Our target was a RICIN domain-containing protein from Thermomonosporaceae, and the sequence here may represent just one domain of it.

Target: MPDHTNAIPTGKVLIVHKVINAYLMPDGISDAETSDNDELQTYWVDPWPNNASVYWVFEPARDRPGAYYIRSQPNQRYLGIRGDVAKADAVVTLRMNENNAGLWEPVPIPGLPDNPNHPVVRALRLRGTNFAMATGGNLPNRDAEIHLDRAWDGEFNFYHAFLLIPEASVVTRP

Starting nanobody: DVQLQESGGGLVQAGGSLRLSCAASGSILRILEVGWWRQAPGKEREFVARIIANVLITLADSVKGRFTISIDSAENTLALQMNRLKPEDTAVYYCFAEGLREYWGQGTQVTVSS

In silico complex, binder last:
Amino acid sequence: MPDHTNAIPTGKVLIVHKVINAYLMPDGISDAETSDNDELQTYWVDPWPNNASVYWVFEPARDRPGAYYIRSQPNQRYLGIRGDVAKADAVVTLRMNENNAGLWEPVPIPGLPDNPNHPVVRALRLRGTNFAMATGGNLPNRDAEIHLDRAWDGEFNFYHAFLLIPEASVVTRP
Amino acid sequence: DVQLQESGGGLVQAGGSLRLSCAASGSILRILEVGWWRQAPGKEREFVARIIANVLITLADSVKGRFTISIDSAENTLALQMNRLKPEDTAVYYCFAEGLREYWGQGTQVTVSS
Repeated sequence: MPDHTNAIPTGKVLIVHKVINAYLMPDGISDAETSDNDELQTYWVDPWPNNASVYWVFEPARDRPGAYYIRSQPNQRYLGIRGDVAKADAVVTLRMNENNAGLWEPVPIPGLPDNPNHPVVRALRLRGTNFAMATGGNLPNRDAEIHLDRAWDGEFNFYHAFLLIPEASVVTRP
Repeated sequence: DVQLQESGGGLVQAGGSLRLSCAASGSILRILEVGWWRQAPGKEREFVARIIANVLITLADSVKGRFTISIDSAENTLALQMNRLKPEDTAVYYCFAEGLREYWGQGTQVTVSS
């Protein structure tokens, strides 16, 4: 049996949307240090050597088993919700303070079982809600917003599906 | 819809080499998982090699050190370089792609004679 006791990597990871094969990263880094609501984007190119922009860390939340802060590595900001209200189509953004951070639960998706030869695939549910991160579909758009989407018929699906690829597993193309 | 077409199969002596190619109708770099599977007569289809998210390469233990998988972005092809071939590598080799759904090529026969 594959070992599922620690499915969430503890170091730096790429977050990749399964349907569009696109990497999550901050959008518009020039104002990242001064902005509390930086937008996100999806992007599908090789991770650059020494480029922290495409990497994230899942930081376990104290006293909240199964919940994580998700932190952008270039600026240590937290994934959260614009306006702090969990609802359909709420925009996922970068927040400067832990108090405004989302608490994210990586949950299995029906029909996408764990595979020991494959990176873990999870919906990233906002704790206490029936919403998870999603993109606007299967378009290969690097400027697409990341937003909350409700579970469909009580279940998350491939539109909510993200791969978590450990940095150590990345093979830089020549 | 992605259409996949393999080429490069054939007959080769043990110890020899072959290079398989798989042409895709859409951009391979936009497909989450691409790879190769093979099926010998009377056996289940088995995994050979894959690339996930353009950056994660995995090979089956039986082919590590002998096979190399790569994407040629300029030609928009997936390649499998097979070296030091053995009779047990004889199989139909399938190009495989998975994003929203699974896509398979028609397969190409590789036969390794002793």

The site combined strand residues such as V16, N21, W44, L163 and I165 with loops around K18, P47, P119 and V170. Numbering runs sequentially along each chain, without an antibody scheme, and mutations always refer to the nanobody.

Nothing here was measured at the bench: both the structures and the effects on binding were computed. A script chose the mutations, and each variant was compared with the best design up to that point, which we will call the parent sequence.

## Variant 1

We began with L32W + V55F + T58E. In CDR1, L32 rested against the target's K18, N21 and L163. In CDR2, V55 met target P47 and V170 and formed a backbone hydrogen bond with V171, while T58 grazed target N117.

Computed binding went down sharply, and the variant could not be placed reliably on the target. The aromatic rings may have been too bulky, although the new charge could also have contributed.

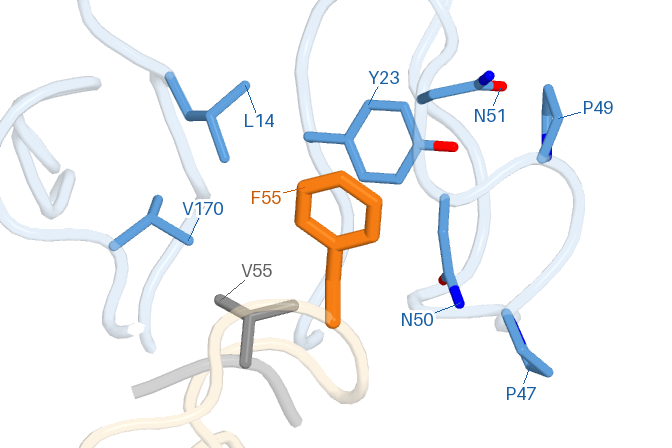
V55F near target P47, P49 and V170, with the old side chain gray, the new one orange and the target's residues blue. Here and below, any dashes link polar atoms that lie close in one sampled model; a bond that most other predictions lack is treated as absent in the text.

## Variant 2

Next came L32V + I52V + L56M. L32 again started beside target K18, N21 and L163. In CDR2, I52 lay against target H118 and P119, and L56 against P119 and S169.

Predicted binding was much stronger, and this became the parent sequence. V32 kept leucine's partners, V52 kept P119 but not H118, and M56 additionally reached target I165. The nanobody's V55 lost touch with P47. Methionine's longer, flexible chain plausibly fitted the hydrophobic surface better, though the gain belonged to the mutations as a group.

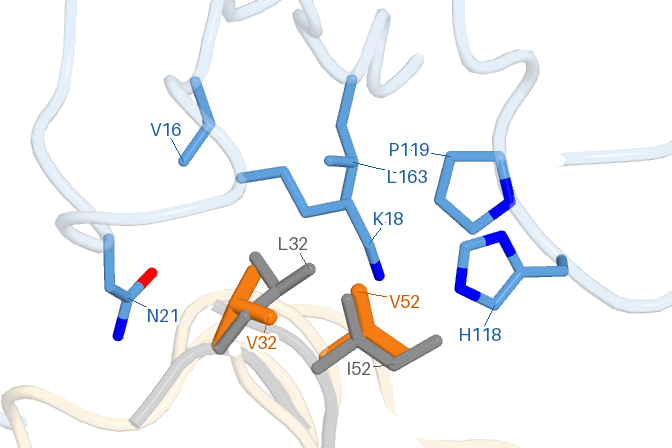
L32V and I52V with target K18, N21, H118, P119 and L163.

## Variant 3

I31V + A53R + G99E touched every CDR. The backbone of I31 hydrogen-bonded to target N21, A53 sat against target V16, and G99 brushed target K18.

The result was far weaker predicted binding, with no trustworthy model of the complex. A long, charged arginine in alanine's hydrophobic spot was a likely culprit, but its effect was not isolated.

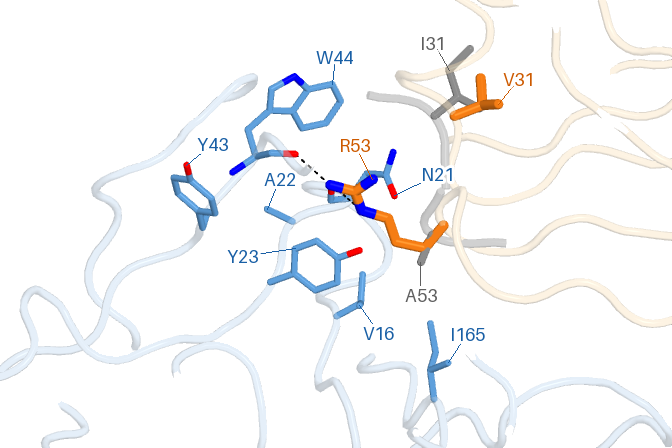
A53R and I31V among target V16, N21, Y23, W44 and I165.

## Variant 4

In I31P + I57T, the first mutation replaced a residue whose backbone bonded to target N21. The second replaced a CDR2 isoleucine lying against target V171.

Computed binding went down a long way. P31 kept its bond, but the nanobody's L29 lost its own to N21, and T57 only skimmed V171. V55 did regain target P47. Proline may have distorted CDR1, while threonine offered less hydrophobic surface.

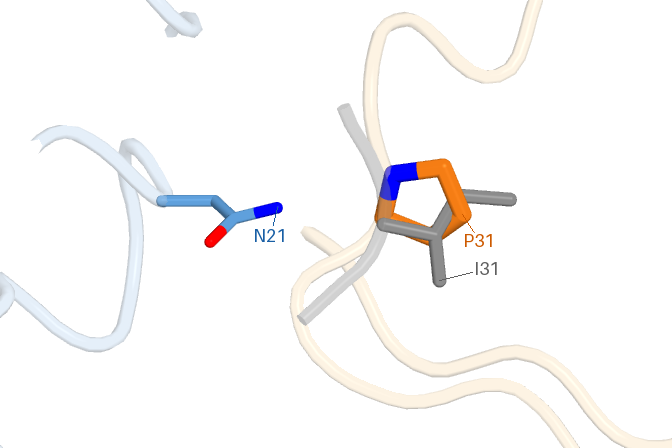
I31P beside target N21.

## Variant 5

Now consider L29F + N54D + G99T. L29 bonded to target N21 through its backbone, N54 in CDR2 contacted target V45, and G99 lightly touched target K18.

Predicted binding was weaker. F29 preserved the bond, D54 shifted to target P47, and T99 remained marginal. The nanobody's R30 also came away from target W44. That loss, or a carboxylate beside a nonpolar proline, could have been the cost.

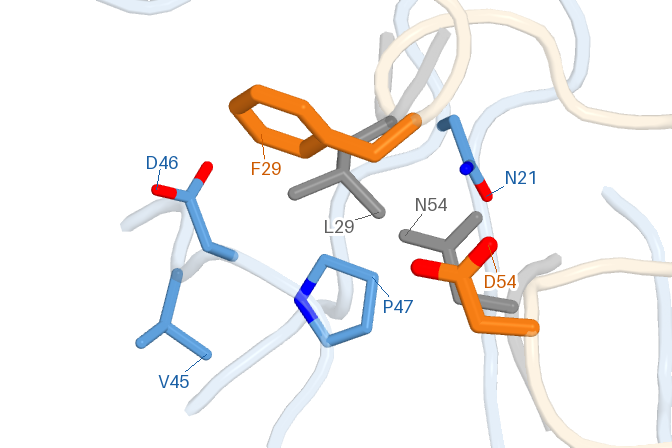
L29F and N54D with target N21, V45, D46 and P47.

## Variant 6

R50N stood alone, at a CDR2 position where arginine made only glancing contact with target N117.

Computed binding went up, and R50N joined the parent sequence. N50 hydrogen-bonded to the backbone of N117, and the nanobody's V52 now reached target H118. The short amide apparently suited a backbone group that the long arginine had not engaged.

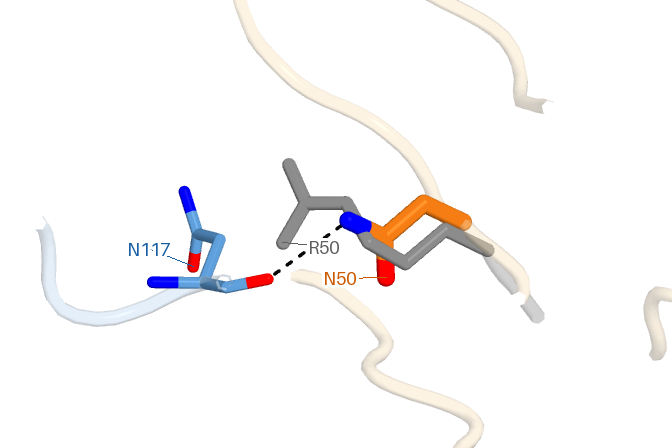
R50N next to target N117.

## Variant 7

L29N + A53V altered the leucine whose backbone bonded to target N21 and the alanine that rested on target V16.

This pair made predicted binding much weaker. N29 had no lasting contact, and V53 met target I165 instead of V16. The nanobody's V32 lost target L163, and V52 lost H118. Those wider changes suggested that the loops had shifted, perhaps to accommodate the branched valine.

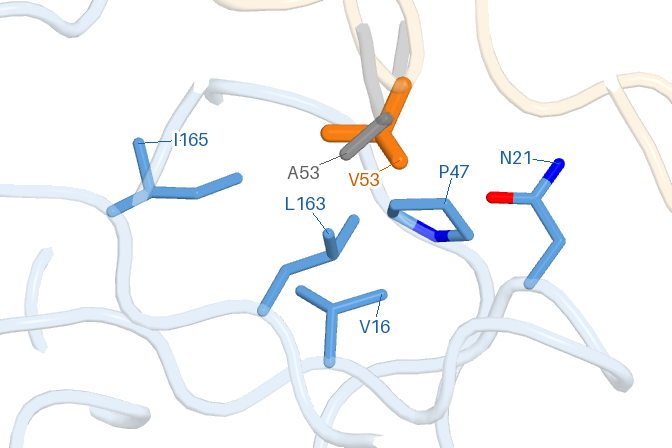
A53V with target V16, N21, P47, L163 and I165.

## Variant 8

With N54S + V55Y we stayed in CDR2. In this parent, N54 grazed target N21 and P47. V55 contacted target P49, I165 and V170, and paired its backbone with that of V171.

There was a large drop in computed binding. S54 remained peripheral. Y55 kept the backbone pairing and hydrogen-bonded to the backbone of target D46, but gave up I165, while V52 lost target H118. As with phenylalanine earlier, the ring may have been too large, and an added hydrogen bond did not rescue the variant.

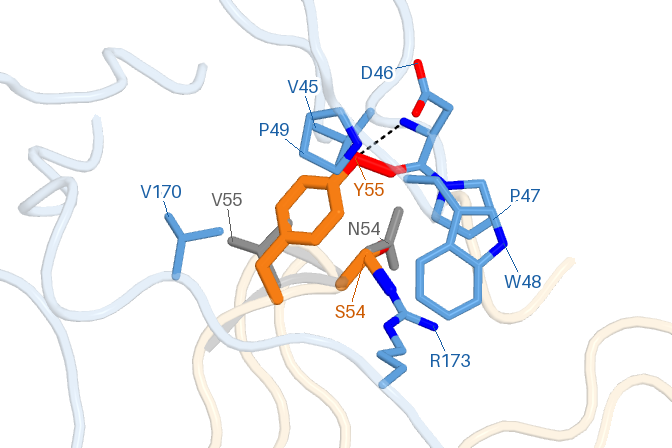
N54S and V55Y near target V45, D46, P47, P49 and V170.

## Variant 9

I31F + V52I + M56L combined an aromatic substitution with returns to starting residues. I31 bonded through its backbone to target N21, V52 touched target H118 and P119, and M56 lay across target P119, I165 and S169.

Predicted binding came out far weaker. Yet all these contacts survived, and the nanobody's R30 and N54 even gained target P140 and R173, respectively. The contacts did not explain this result.

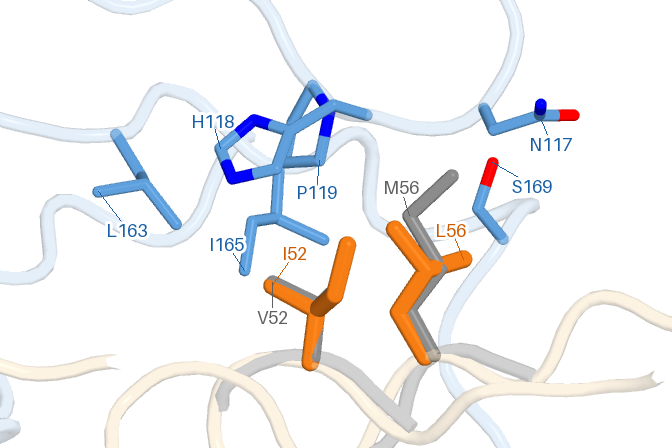
V52I and M56L with target H118, P119, I165 and S169.

## Variant 10

A53T was a single mutation of the small CDR2 residue facing target V16.

Computed binding went down steeply, even though T53 kept V16, added target I165 and made a backbone hydrogen bond to target Y23. Together with the arginine and valine variants, this suggested a space with little room beyond a methyl group. More contacts did not mean a better fit.

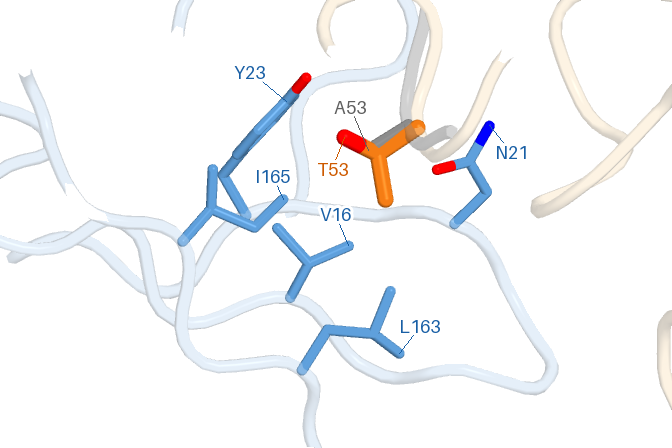
A53T among target V16, N21, Y23, L163 and I165.

## Variant 11

V32D + E98V moved a negative charge from CDR3 to CDR1. V32 had nestled against target K18, N21 and L163, while E98 formed a salt bridge with K18.

Here predicted binding was weaker. D32 took over the salt bridge but gave up N21 and L163, and V98 scarcely reached K18. Despite some new contacts, the nanobody's L29, R30 and A53 lost target N21, W44 and V16, respectively. The relocated charge apparently could not replace the original fit.

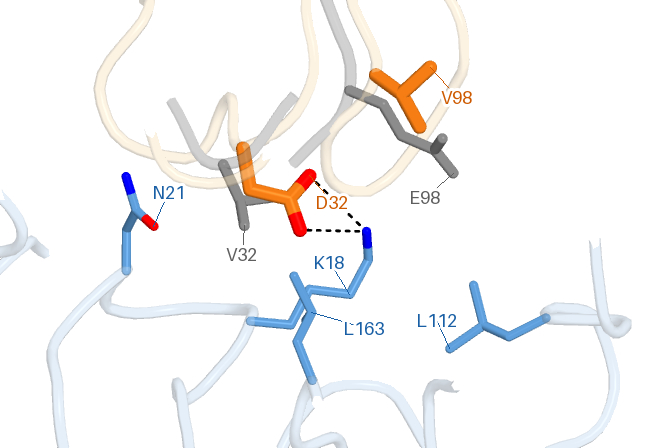
V32D and E98V around target K18, N21, L112 and L163.

## Variant 12

L100R + R101N changed neighbors in CDR3. L100 leaned on target V19 and F158, whereas R101 had no consistent partner.

The pair gave stronger predicted binding and was carried into the parent sequence. R100 kept F158 but not V19, N101 stayed clear of the target, and the backbone of G99 gained a hydrogen bond to target K18. Arginine can lie favorably against an aromatic ring, and the loop may have settled differently, but neither mutation could be credited alone.

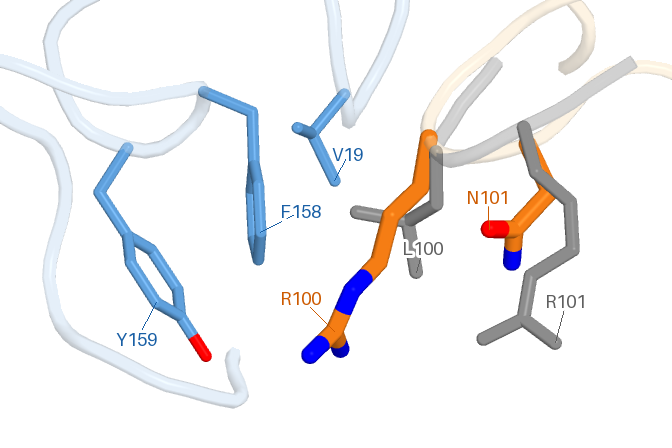
L100R and R101N near target V19, F158 and Y159.

## Variant 13

R30M + N50T replaced the CDR1 arginine lying against target W44 and the asparagine bonded to the backbone of target N117.

Computed binding went down. M30 only brushed W44 and nearby residues, and T50 lost the hydrogen bond. G99 also lost its bond to target K18, although A53 gained one to target Y23. Methionine lacks arginine's attraction to an aromatic face, and threonine may have been too short to reach N117.

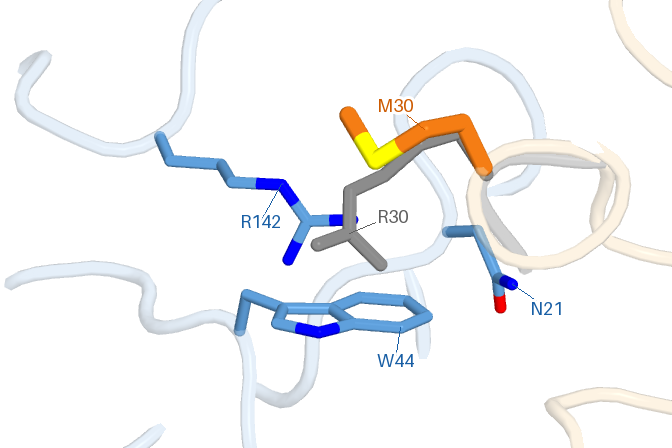
R30M with target N21, W44 and R142.

## Variant 14

In E33N + V52R + I57W, CDR1's E33 had contacted target H118, V52 had met H118 and P119, and I57 had rested on target V171.

Predicted binding was far weaker, and no dependable binding arrangement emerged. Arginine and tryptophan may have crowded places occupied by compact hydrophobic residues, but there were no reliable contacts to check that against.

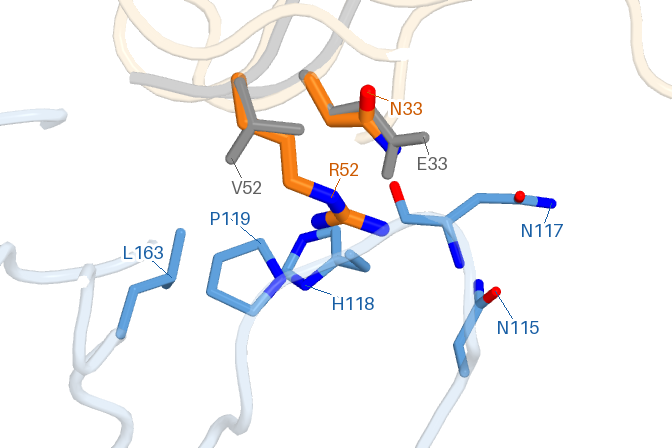
V52R and E33N laid onto the parent's pose, with target N115, N117, H118, P119 and L163.

## Variant 15

M56L + R100L restored starting leucines. M56 had spanned target P119, I165 and S169, and R100 had lain against target F158.

Computed binding went down substantially. L56 no longer reached I165, and although L100 kept F158, G99 lost its bond to target K18. Both variants that reversed M56 had fared much worse, suggesting a preference for methionine. Since leucine did touch I165 in variant 9, that contact alone could not be the reason.

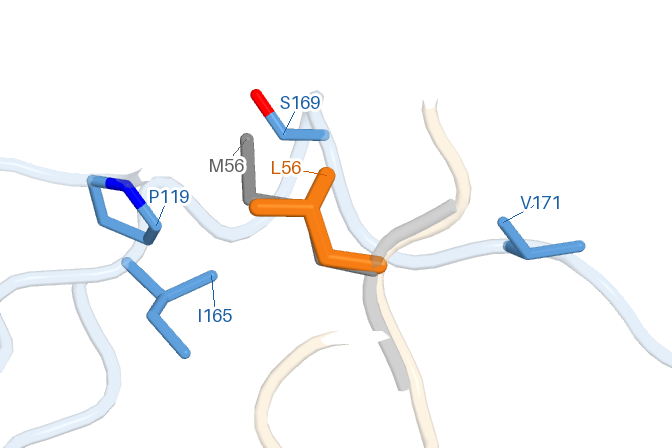
M56L beside target P119, I165, S169 and V171.

## Variant 16

V32N + V52I + R100L changed the residues facing target K18, N21 and L163, target H118 and P119, and target F158, respectively.

Predicted binding was essentially unchanged, so the parent sequence stayed. N32 kept K18 and L163 and hydrogen-bonded to N21, I52 kept valine's partners, and L100 regained target V19. G99 again lost its bond to K18. Barring compensating effects, V52I and R100L were tolerable, which pointed further toward M56L as a liability in variants 9 and 15.

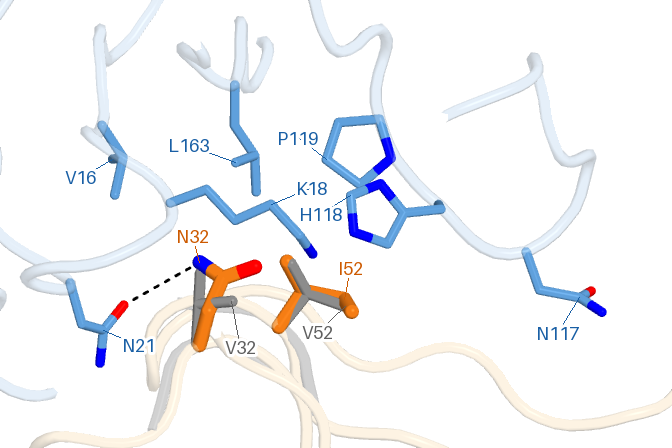
V32N and V52I with target K18, N21, H118, P119 and L163.

## The design and its target

The best design was variant 12, carrying L32V + R50N + I52V + L56M + L100R + R101N. Its predicted binding was much stronger than the starting nanobody's, and its interface was modelled with confidence.

Final nanobody: DVQLQESGGGLVQAGGSLRLSCAASGSILRIVEVGWWRQAPGKEREFVANIVANVMITLADSVKGRFTISIDSAENTLALQMNRLKPEDTAVYYCFAEGRNEYWGQGTQVTVSS

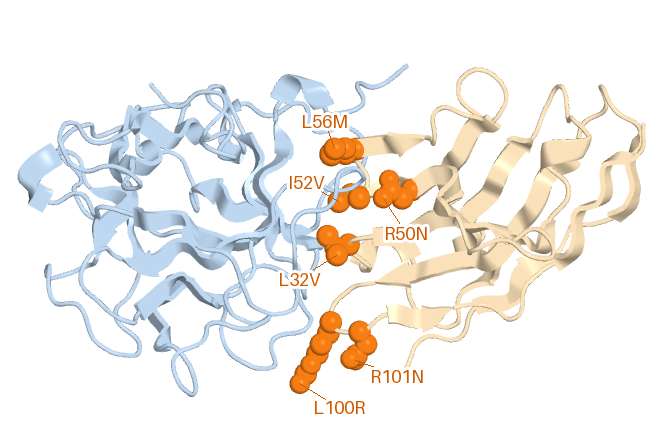
The whole final complex, with the target pale blue, the nanobody pale orange and side chains that differ from the start as orange spheres.

So what did this target want? In CDR2, the predictions favored an amide at position 50 for the backbone of target N117, and alanine at 53 against target V16. They also favored methionine at 56 across target P119, I165 and S169. Compact hydrophobic residues suited 52, beside target H118 and P119, and 55 and 57, along target V170 and V171.

In CDR1, the favored designs kept L29 and I31 bonded through their backbones to target N21, R30 against target W44, and a small, uncharged residue at 32. In CDR3, they kept E98 paired with target K18, glycine at 99, and arginine or leucine at 100 against target F158.

The clearest thing to avoid was enlarging A53. With less certainty, because the mutations came in groups, the predictions also disfavored replacing I31 or M56, adding charge at 32 or 52, and putting aromatic bulk at 32, 55 or 57.